Antibody Fv variants against a bacterial DUF7768 domain-containing protein

The target is a bacterial DUF7768 domain-containing protein: MTNKEYRPLVYICSKYRGDIKTNVENARKYCRFAIENMTIPIAPHLLYPQFMNDDDPNERYLAVHTINYVLLGKCRVLWVFGKEFSDGMQREIDIAKRRKMKIRYFSEEKEEQA

The starting Fv, with its heavy chain (HC) and light chain (LC) each numbered sequentially: VH: QVQLQQSGPRLVRPSQTLSLTCAISGDSVSAEYISWSWIRQSPSRGLEWLGRTKYKGSWKDDYAVSVKSRITVNPDTSRNQFTLQLNSVTPEDTALYYCARAESVLFELGDDFDYWGQGTLVTVSS VL: QSALTQPASVSGSPGQSITISCTGTSSNPAFGYDMSWYQQHPDKAPKVLLYEVSKRHSGVSSRFSGSKSGNTASLTISGLQAEDQADYHCSSYIGPTNYVFGGGTKLTVL

Computed backbone of the complex, before any changes:
């Protein structure tokens, strides 16, 4: 792949719990925003709930402590959307801080925060 | 604000069915990924989870092994409530019964019961 | 018999720190990461204090803290106050049909 075609992997960190339908719709918009800004978005909360059992605490533990952890390590940057952070979002932010990853914060309207 | 209001009889005879109702305000019994549980408390056993119902595309129920053969937890979407039925009760089923709410979603840990009903002391005796 | 073992009672004086233990087994890989603590005053329902071992629920004082070492989780209450006199329960979710509570600990503030 040439430098003109290079797109970094970015991890999309946004709310999932609560109003899941709305949160999934928003996450799709954030992934679209990432594509428009020359990145490859990774949004595990758009993918893994389709085939993992959230009634099994072992599968939730795997999702939190292995899948998210590994996928964060493969991404260049963490992109965080919204003002209120769920526990899952805060865990992702904390991991990114420990790894000294670049973190960018956006409003729900996709405006970057200072 | 979510509130859980319990109702039901306080005295049940041995071998009969214990039935309790938990009315929900501030949330829907059919809210996805929210579970609605019954928990009881006695001096000899402490807090004991009995079972739950949860809507996730369809209704799914889970029951504690100790009561699985005797318990049913039923949602009622028209009245926004859920019920406990415990069949064939004995004096060992005497306890303070609570209903409780929890979330269960992928990528979140902690199935803490964040809202509880007020409790109903049920005595099983002749 | 609970799969989570707590002392039946603990006591302390106002201003002191006390610790309540909760010991279980490590056969479930989620054990110790899904630990919660509940406070229960007389004639009231339990209310959640801590979840995921050490995270405080909304509105819970920073005087309450949690930790885990091996198969033992601990709730620590610093700056003990009269209002802290209550029963304390630990819990863990270890499967779809297996929510487990400790036997409970009565805290007395002298």

No experiment stands behind these structures or binding outcomes; all are computed predictions.

Q: Is the HC D111V variant predicted to bind more tightly than the starting template?

A: Yes, it is. The aspartate, in CDR-H3, forms a salt bridge with target R60, while valine makes no lasting contact. Meanwhile the HC L109 backbone gains a hydrogen bond to target R60, and HC K56 settles against target D54. Removing the charge may free the arginine to engage the loop's backbone. This variant becomes the template, the best design so far, on which further mutations are made.

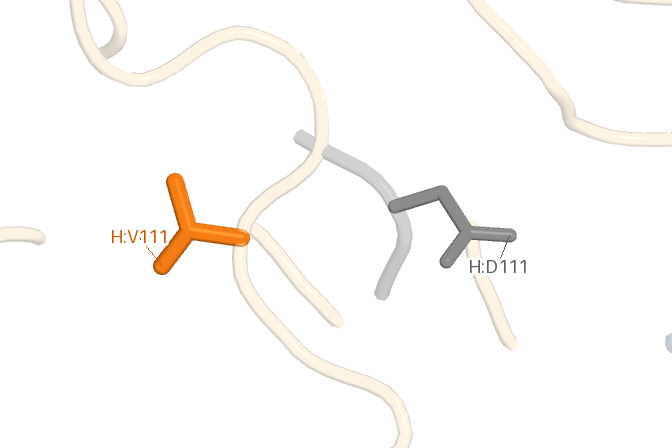
HC D111V, with the old binder overlaid on the new pose, the old side chain gray and the new orange; target residues, blue in close-ups, are too distant to appear. The close-ups each come from a single predicted structure, whose polar contacts are dashed; a bond that most other predictions lack is treated as absent in the text.

Q: A colleague expects HC V105L to bind more poorly than the template. Do the predictions agree?

A: No, predicted binding is comparable. This CDR-H3 valine rests against target R17, and leucine also reaches target Y16. However, HC K56 no longer packs against target D54, and HC E103 loses its hydrogen bond to the target G18 backbone, so gains and losses may cancel. The template keeps valine.

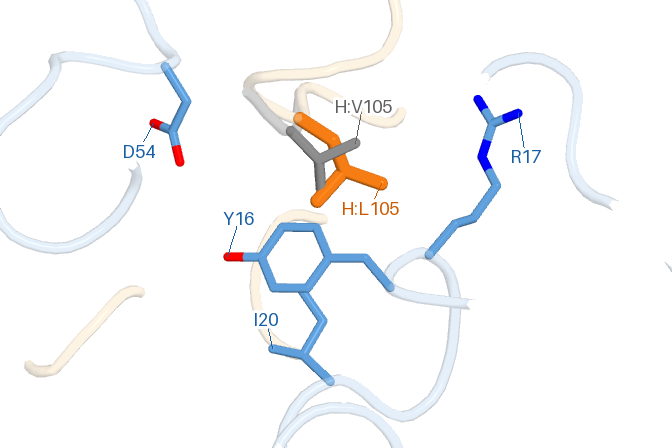
HC V105L with target Y16, R17, I20 and D54.

Q: Should HC Y33I and HC F107W go into affinity maturation together?

A: No; the pair is predicted to undermine binding severely. In the template, HC Y33 in CDR-H1 lies against target I20 and D54, and HC F107 in CDR-H3 nestles among target P44, H45, Y48, P49, A63 and N68. The variant cannot be placed reliably on the target. Tryptophan may be too bulky, or isoleucine a poor substitute for a flat ring, but neither mutation can be blamed alone. Both are dropped.

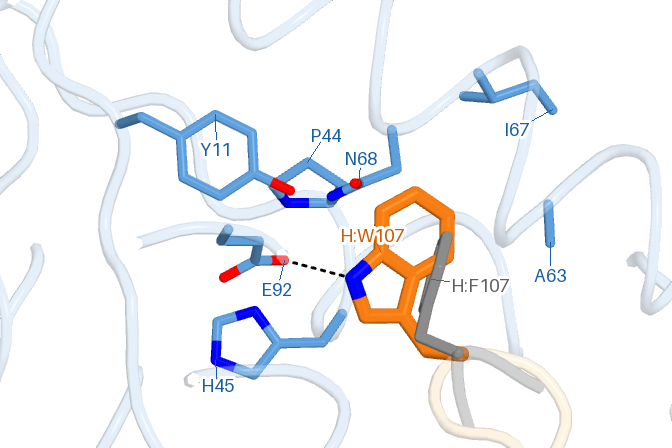
HC F107W with target Y11, P44, H45, A63, I67, N68 and E92.

Q: True or false: relative to the template, HC D112E is predicted to favor binding.

A: True, and by a large margin. Neither acid holds a steady target contact at this CDR-H3 position. Elsewhere, HC F107 reaches target I67 and the HC G110 backbone hydrogen-bonds to target R60, while packing fades between HC K56 and target D54, HC L106 and target R60, and LC P29 and target N58. The longer side chain may help the loop seat itself, though the contacts do not explain so large a gain. HC D112E joins the template.

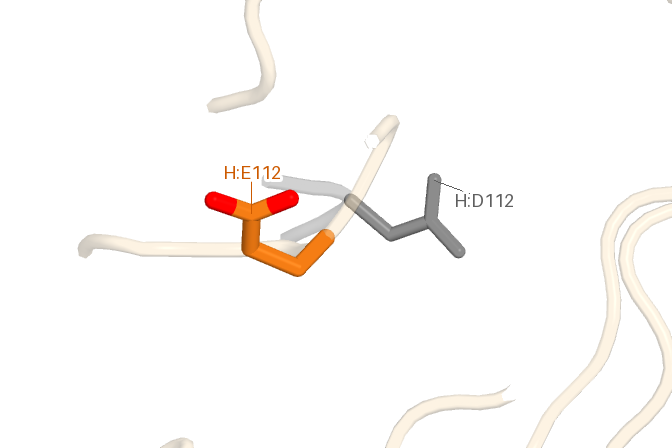
HC D112E, with no target residue near enough to draw.

Q: Statement: on this updated template, HC V105L is expected to impair recognition of the target. True?

A: True, predicted recognition is impaired. Valine now touches both target Y16 and R17, and its backbone bonds to target R60. Leucine keeps all this and adds target I20, but HC E108 loses its packing against target R17 and its hydrogen bond to target S86, among other shifts. The extra bulk, neutral earlier, seems to buy contact at its neighbors' expense in both settings. Valine stays.

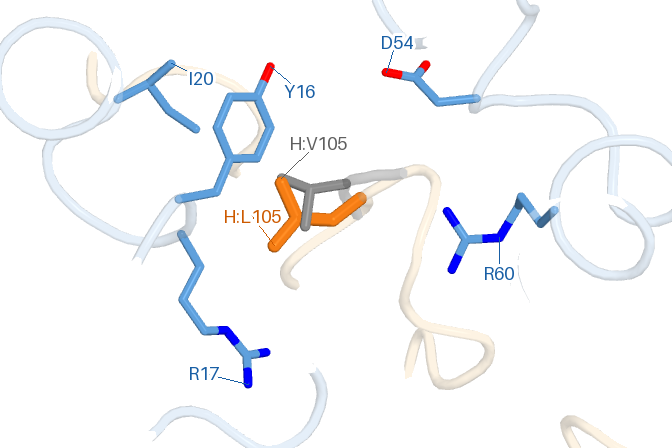
HC V105L with target Y16, R17, I20, D54 and R60.

Q: Would HC K60N be a step backward for this binder?

A: No, in the predictions it is more like standing still. The CDR-H2 lysine forms a salt bridge with target D55, which asparagine gives up. Other basic residues in the loop also pair with that aspartate, perhaps making this bridge dispensable. The template is unchanged.

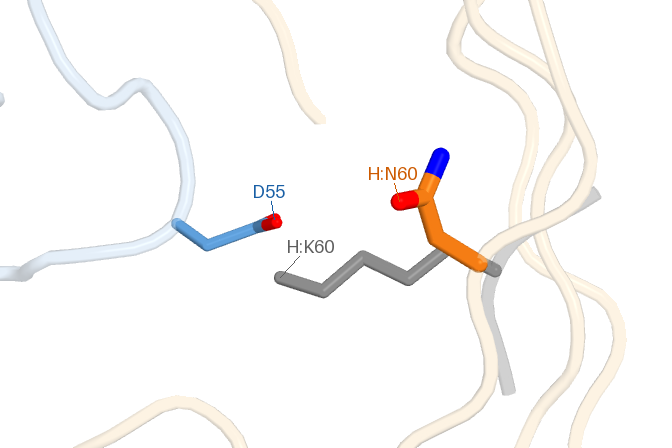
HC K60N with target D55.

Q: Is the LC P96S variant predicted to bind more tightly than the template?

A: No; predicted binding is far weaker. The CDR-L3 proline leans on target D55, and serine loses that contact. Despite some new packing elsewhere, the backbones of HC V105 and HC G110 release target R60, and HC F107 leaves target I67. Proline's rigid ring may hold its loop in a shape that supports the interface, and the template retains it.

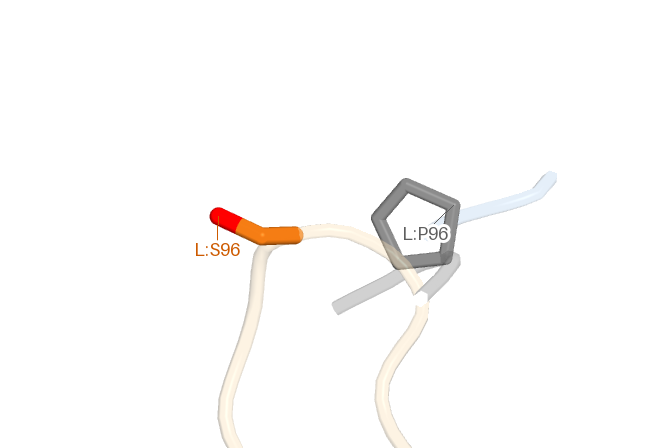
LC P96S, with the old binder overlaid on the new pose and no target residue near enough to draw.

Q: A colleague expects LC P96N to bind more poorly than the template. Do the predictions agree?

A: Yes, predicted binding is much poorer. Asparagine also loses the contact with target D55, this time with no other contact changing. What the serine and asparagine variants share is the missing ring, which suggests that its packing or stiffness matters most. Proline stays.

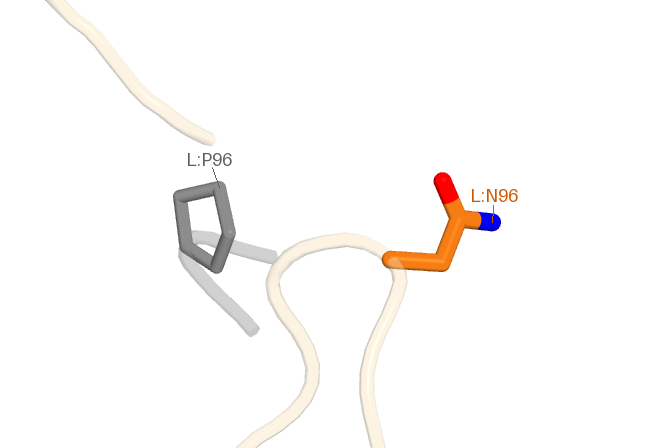
LC P96N, with the old binder overlaid on the new pose and no target residue within drawing range.

Q: Should HC K54H go into affinity maturation?

A: No; it is predicted to undermine binding. This CDR-H2 lysine forms salt bridges with target D54 and D55, whereas histidine only grazes the latter. HC F107 also loses target I67, and the HC G110 backbone lets go of target R60. Shorter and mostly uncharged, histidine is probably a poor partner for this acidic target loop. The template keeps lysine.

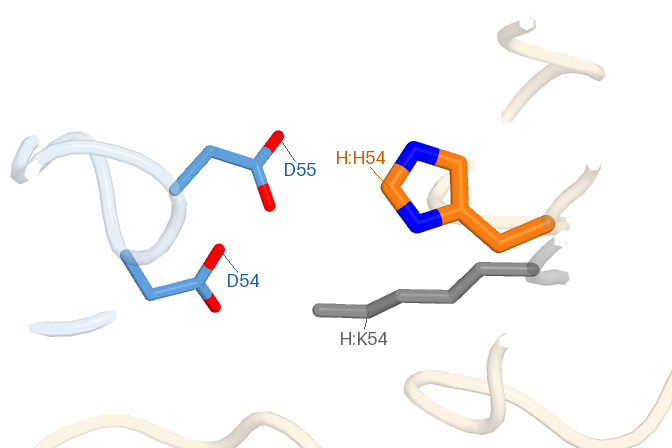
HC K54H with target D54 and D55.

Q: True or false: relative to the template, HC F107V is predicted to favor binding.

A: False; it is predicted to disfavor binding strongly. The phenylalanine sits among the helical target residues P44, H45, Y48, A63, I67 and N68, with its backbone bonded to target R91. The valine variant yields no dependable pose, so its contacts are unknown. A small branched side chain presumably cannot fill the space the ring occupies. Phenylalanine stays.

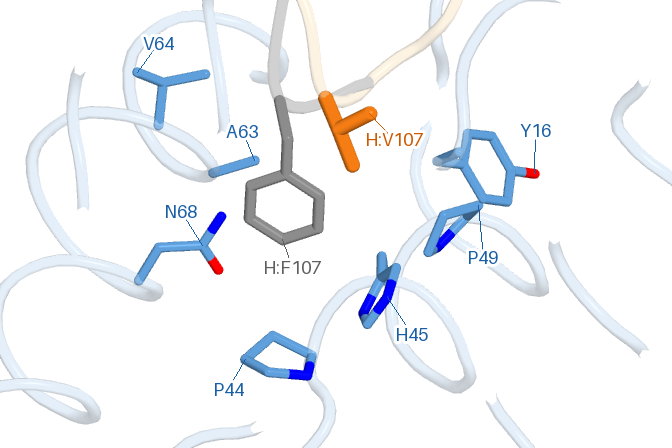
HC F107V with target Y16, P44, H45, P49, A63, V64 and N68.

Q: Statement: LC P29N is expected to impair recognition of the target. True?

A: Not true; predicted recognition stays steady. This CDR-L1 proline only brushes target N58 and Y61, and asparagine makes no lasting contact. HC F107 loses target I67 at no evident cost. The position seems peripheral, and the template is unchanged.

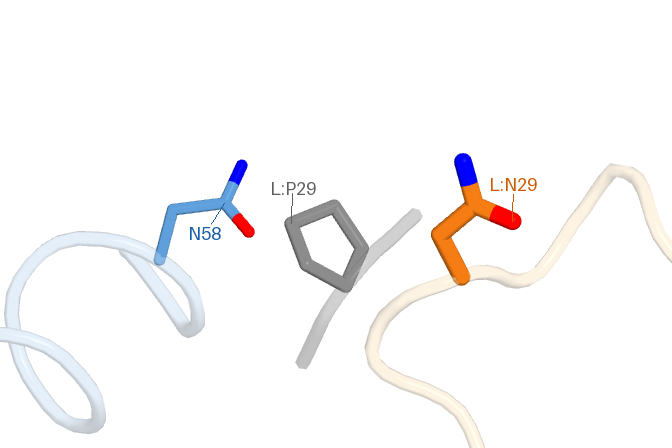
LC P29N with target N58.

Q: Would HC L106S be a step backward for this binder?

A: Yes, predicted binding worsens sharply. The CDR-H3 leucine fits against target Y48, P49, M52, D54 and A63, a largely nonpolar patch. With serine, the binder's placement becomes uncertain. A small polar side chain probably leaves that patch poorly covered, and the mutation is dropped.

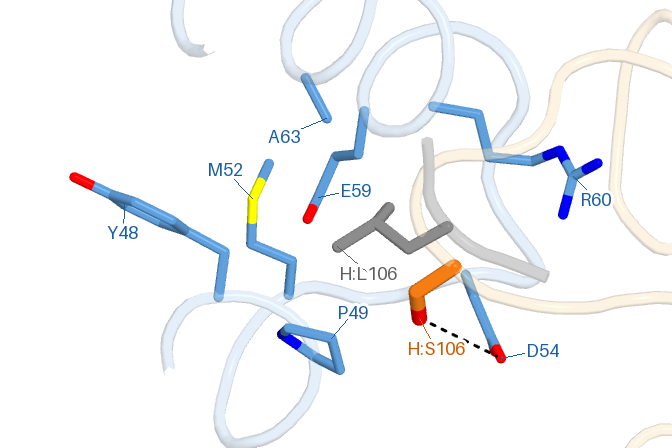
HC L106S with target Y48, P49, M52, D54, E59, R60 and A63.

Q: Is the LC P29H variant predicted to bind more tightly than the template?

A: No, predicted binding is essentially unchanged. Proline skims target N58 and Y61, histidine skims only the former, and HC F107 again loses target I67. As with asparagine, little appears to depend on this side chain. The template keeps proline.

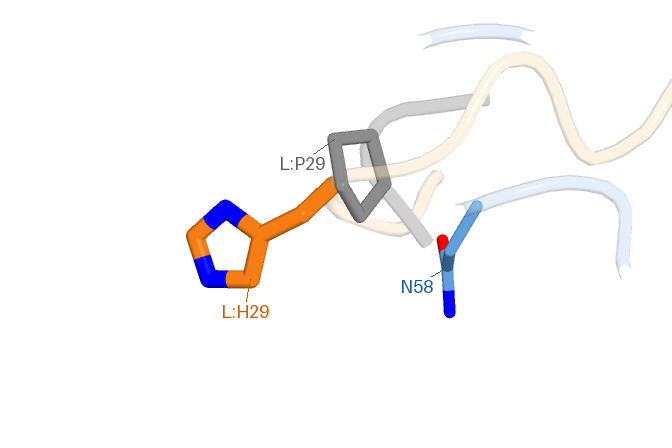
LC P29H with target N58.

Q: A colleague expects HC L106N to bind more poorly than the template. Do the predictions agree?

A: Yes, predicted binding is far poorer. No trustworthy pose emerges to replace leucine's fit around target Y48, P49 and M52. Asparagine is close to leucine in size but polar, so together with serine it suggests that this patch needs hydrophobic character as well as volume. Leucine stays.

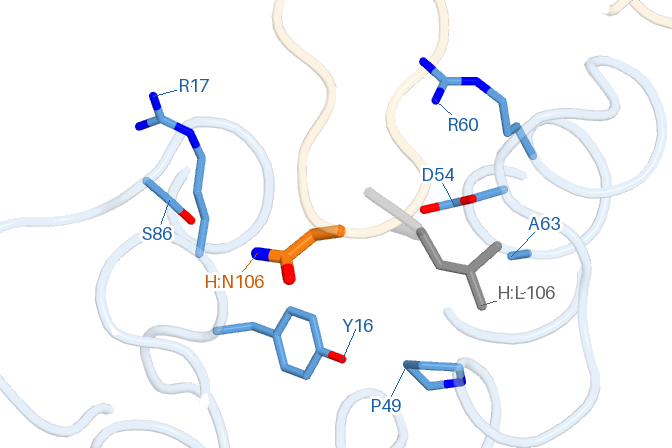
HC L106N with target Y16, R17, P49, D54, R60, A63 and S86.

Q: Should HC S104H and LC G95W go into affinity maturation together?

A: No; the pair is predicted to weaken binding. HC S104 in CDR-H3 hydrogen-bonds to target R60 and the target D54 backbone, while histidine merely rests against the arginine. LC G95 in CDR-L3 hardly meets target D55 and P57, while tryptophan lies against target D56. Other packing shifts, and HC R52 loses its salt bridge with target D55. The added bulk may not repay the lost polar bonds, though the mutations' effects cannot be separated. Neither is kept.

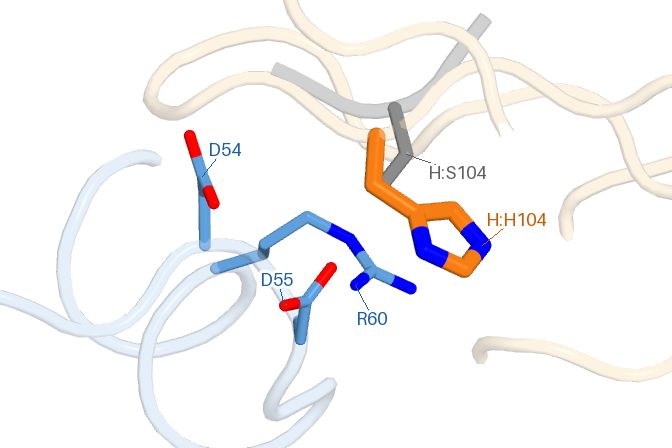
HC S104H with target D54, D55 and R60.

Q: True or false: relative to the template, HC E32Y with LC Y33N is predicted to favor binding.

A: True. HC E32 in CDR-H1 scarcely reaches target I20, whereas tyrosine packs against target I20 and K21. In CDR-L1, LC Y33N trades packing against target Y61 for glancing contact with target Y61 and H65. An aromatic ring plausibly suits the isoleucine and the lysine's hydrocarbon stem, but neither mutation is tested alone, so credit belongs to the pair. Both join the template.

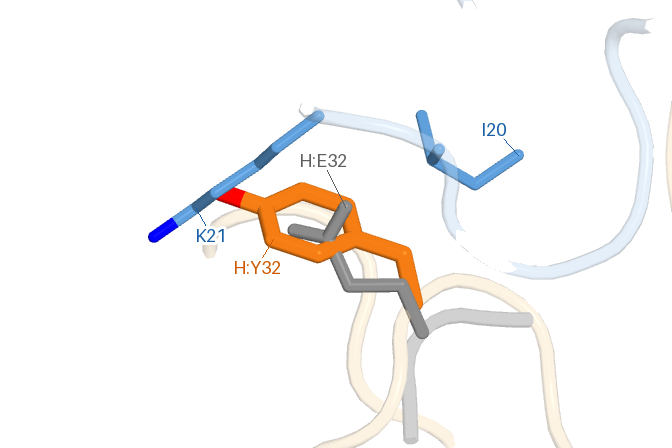
HC E32Y with target I20 and K21.

Q: Statement: HC E108Q is expected to impair recognition of the target. True?

A: True, predicted recognition is greatly impaired. This CDR-H3 glutamate forms a salt bridge with target R17 and hydrogen-bonds to target S86 and the target G88 backbone. Glutamine loses these, keeping only the packing against target R17 and the backbone bond to target R60. Among wider shifts, HC Y32 leaves target I20 and HC K56 loses its bridge to target D55. Since the side chains are similar in shape, the charge probably matters, even with acidic target D87 nearby. Glutamate stays.

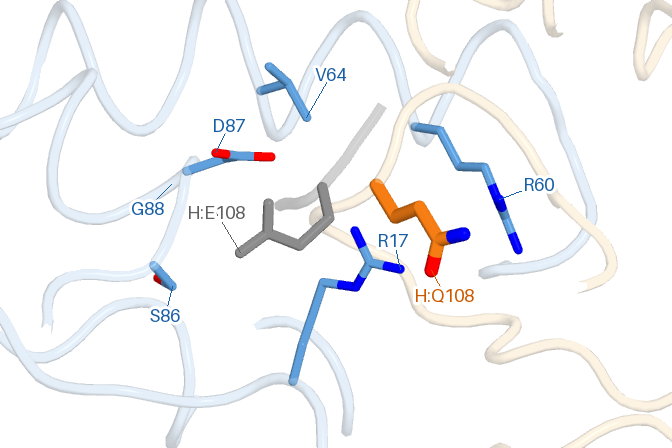
HC E108Q with target R17, R60, V64, S86, D87 and G88.

The best variant overall carries HC E32Y, HC D111V, HC D112E and LC Y33N. It is predicted to bind far better than the starting Fv, with moderate confidence in the modelled interface.

Its sequence: VH: QVQLQQSGPRLVRPSQTLSLTCAISGDSVSAYYISWSWIRQSPSRGLEWLGRTKYKGSWKDDYAVSVKSRITVNPDTSRNQFTLQLNSVTPEDTALYYCARAESVLFELGVEFDYWGQGTLVTVSS VL: QSALTQPASVSGSPGQSITISCTGTSSNPAFGNDMSWYQQHPDKAPKVLLYEVSKRHSGVSSRFSGSKSGNTASLTISGLQAEDQADYHCSSYIGPTNYVFGGGTKLTVL

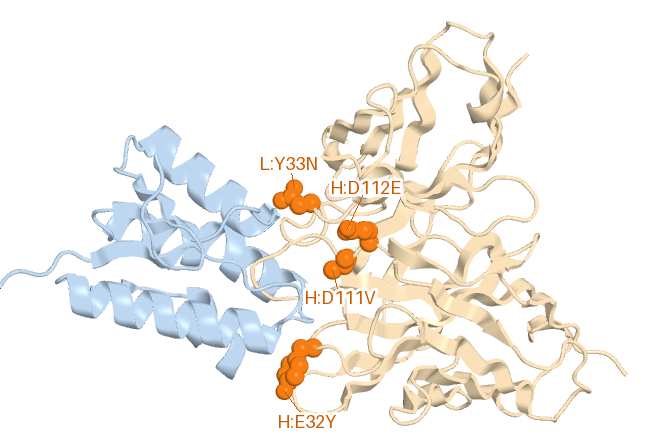
The final complex, with the target pale blue, the binder pale orange and side chains that differ from the start as orange spheres.

Against this target, the predictions favor an interface carried by CDR-H3: hydrophobic leucine at HC 106, phenylalanine at HC 107 among the target's helices, and charged glutamate at HC 108 facing target R17. Around these, they favor compact valine at HC 105, valine over aspartate at HC 111 and glutamate at HC 112, with the loop's backbone bonding to target R60. Near acidic target D54 and D55, they favor lysine at HC 54 and proline at LC 96. Tyrosine at HC 32 and asparagine at LC 33 are favored as a pair, while HC 60 and LC 29 tolerate the mutations tried.

The predictions argue against polar residues at HC 106, a small side chain at HC 107, loss of charge at HC 54 or HC 108, and replacing LC P96. They also disfavor HC Y33I with HC F107W, and HC S104H with LC G95W. Extra bulk that gains packing while costing established hydrogen bonds or salt bridges brings no predicted benefit.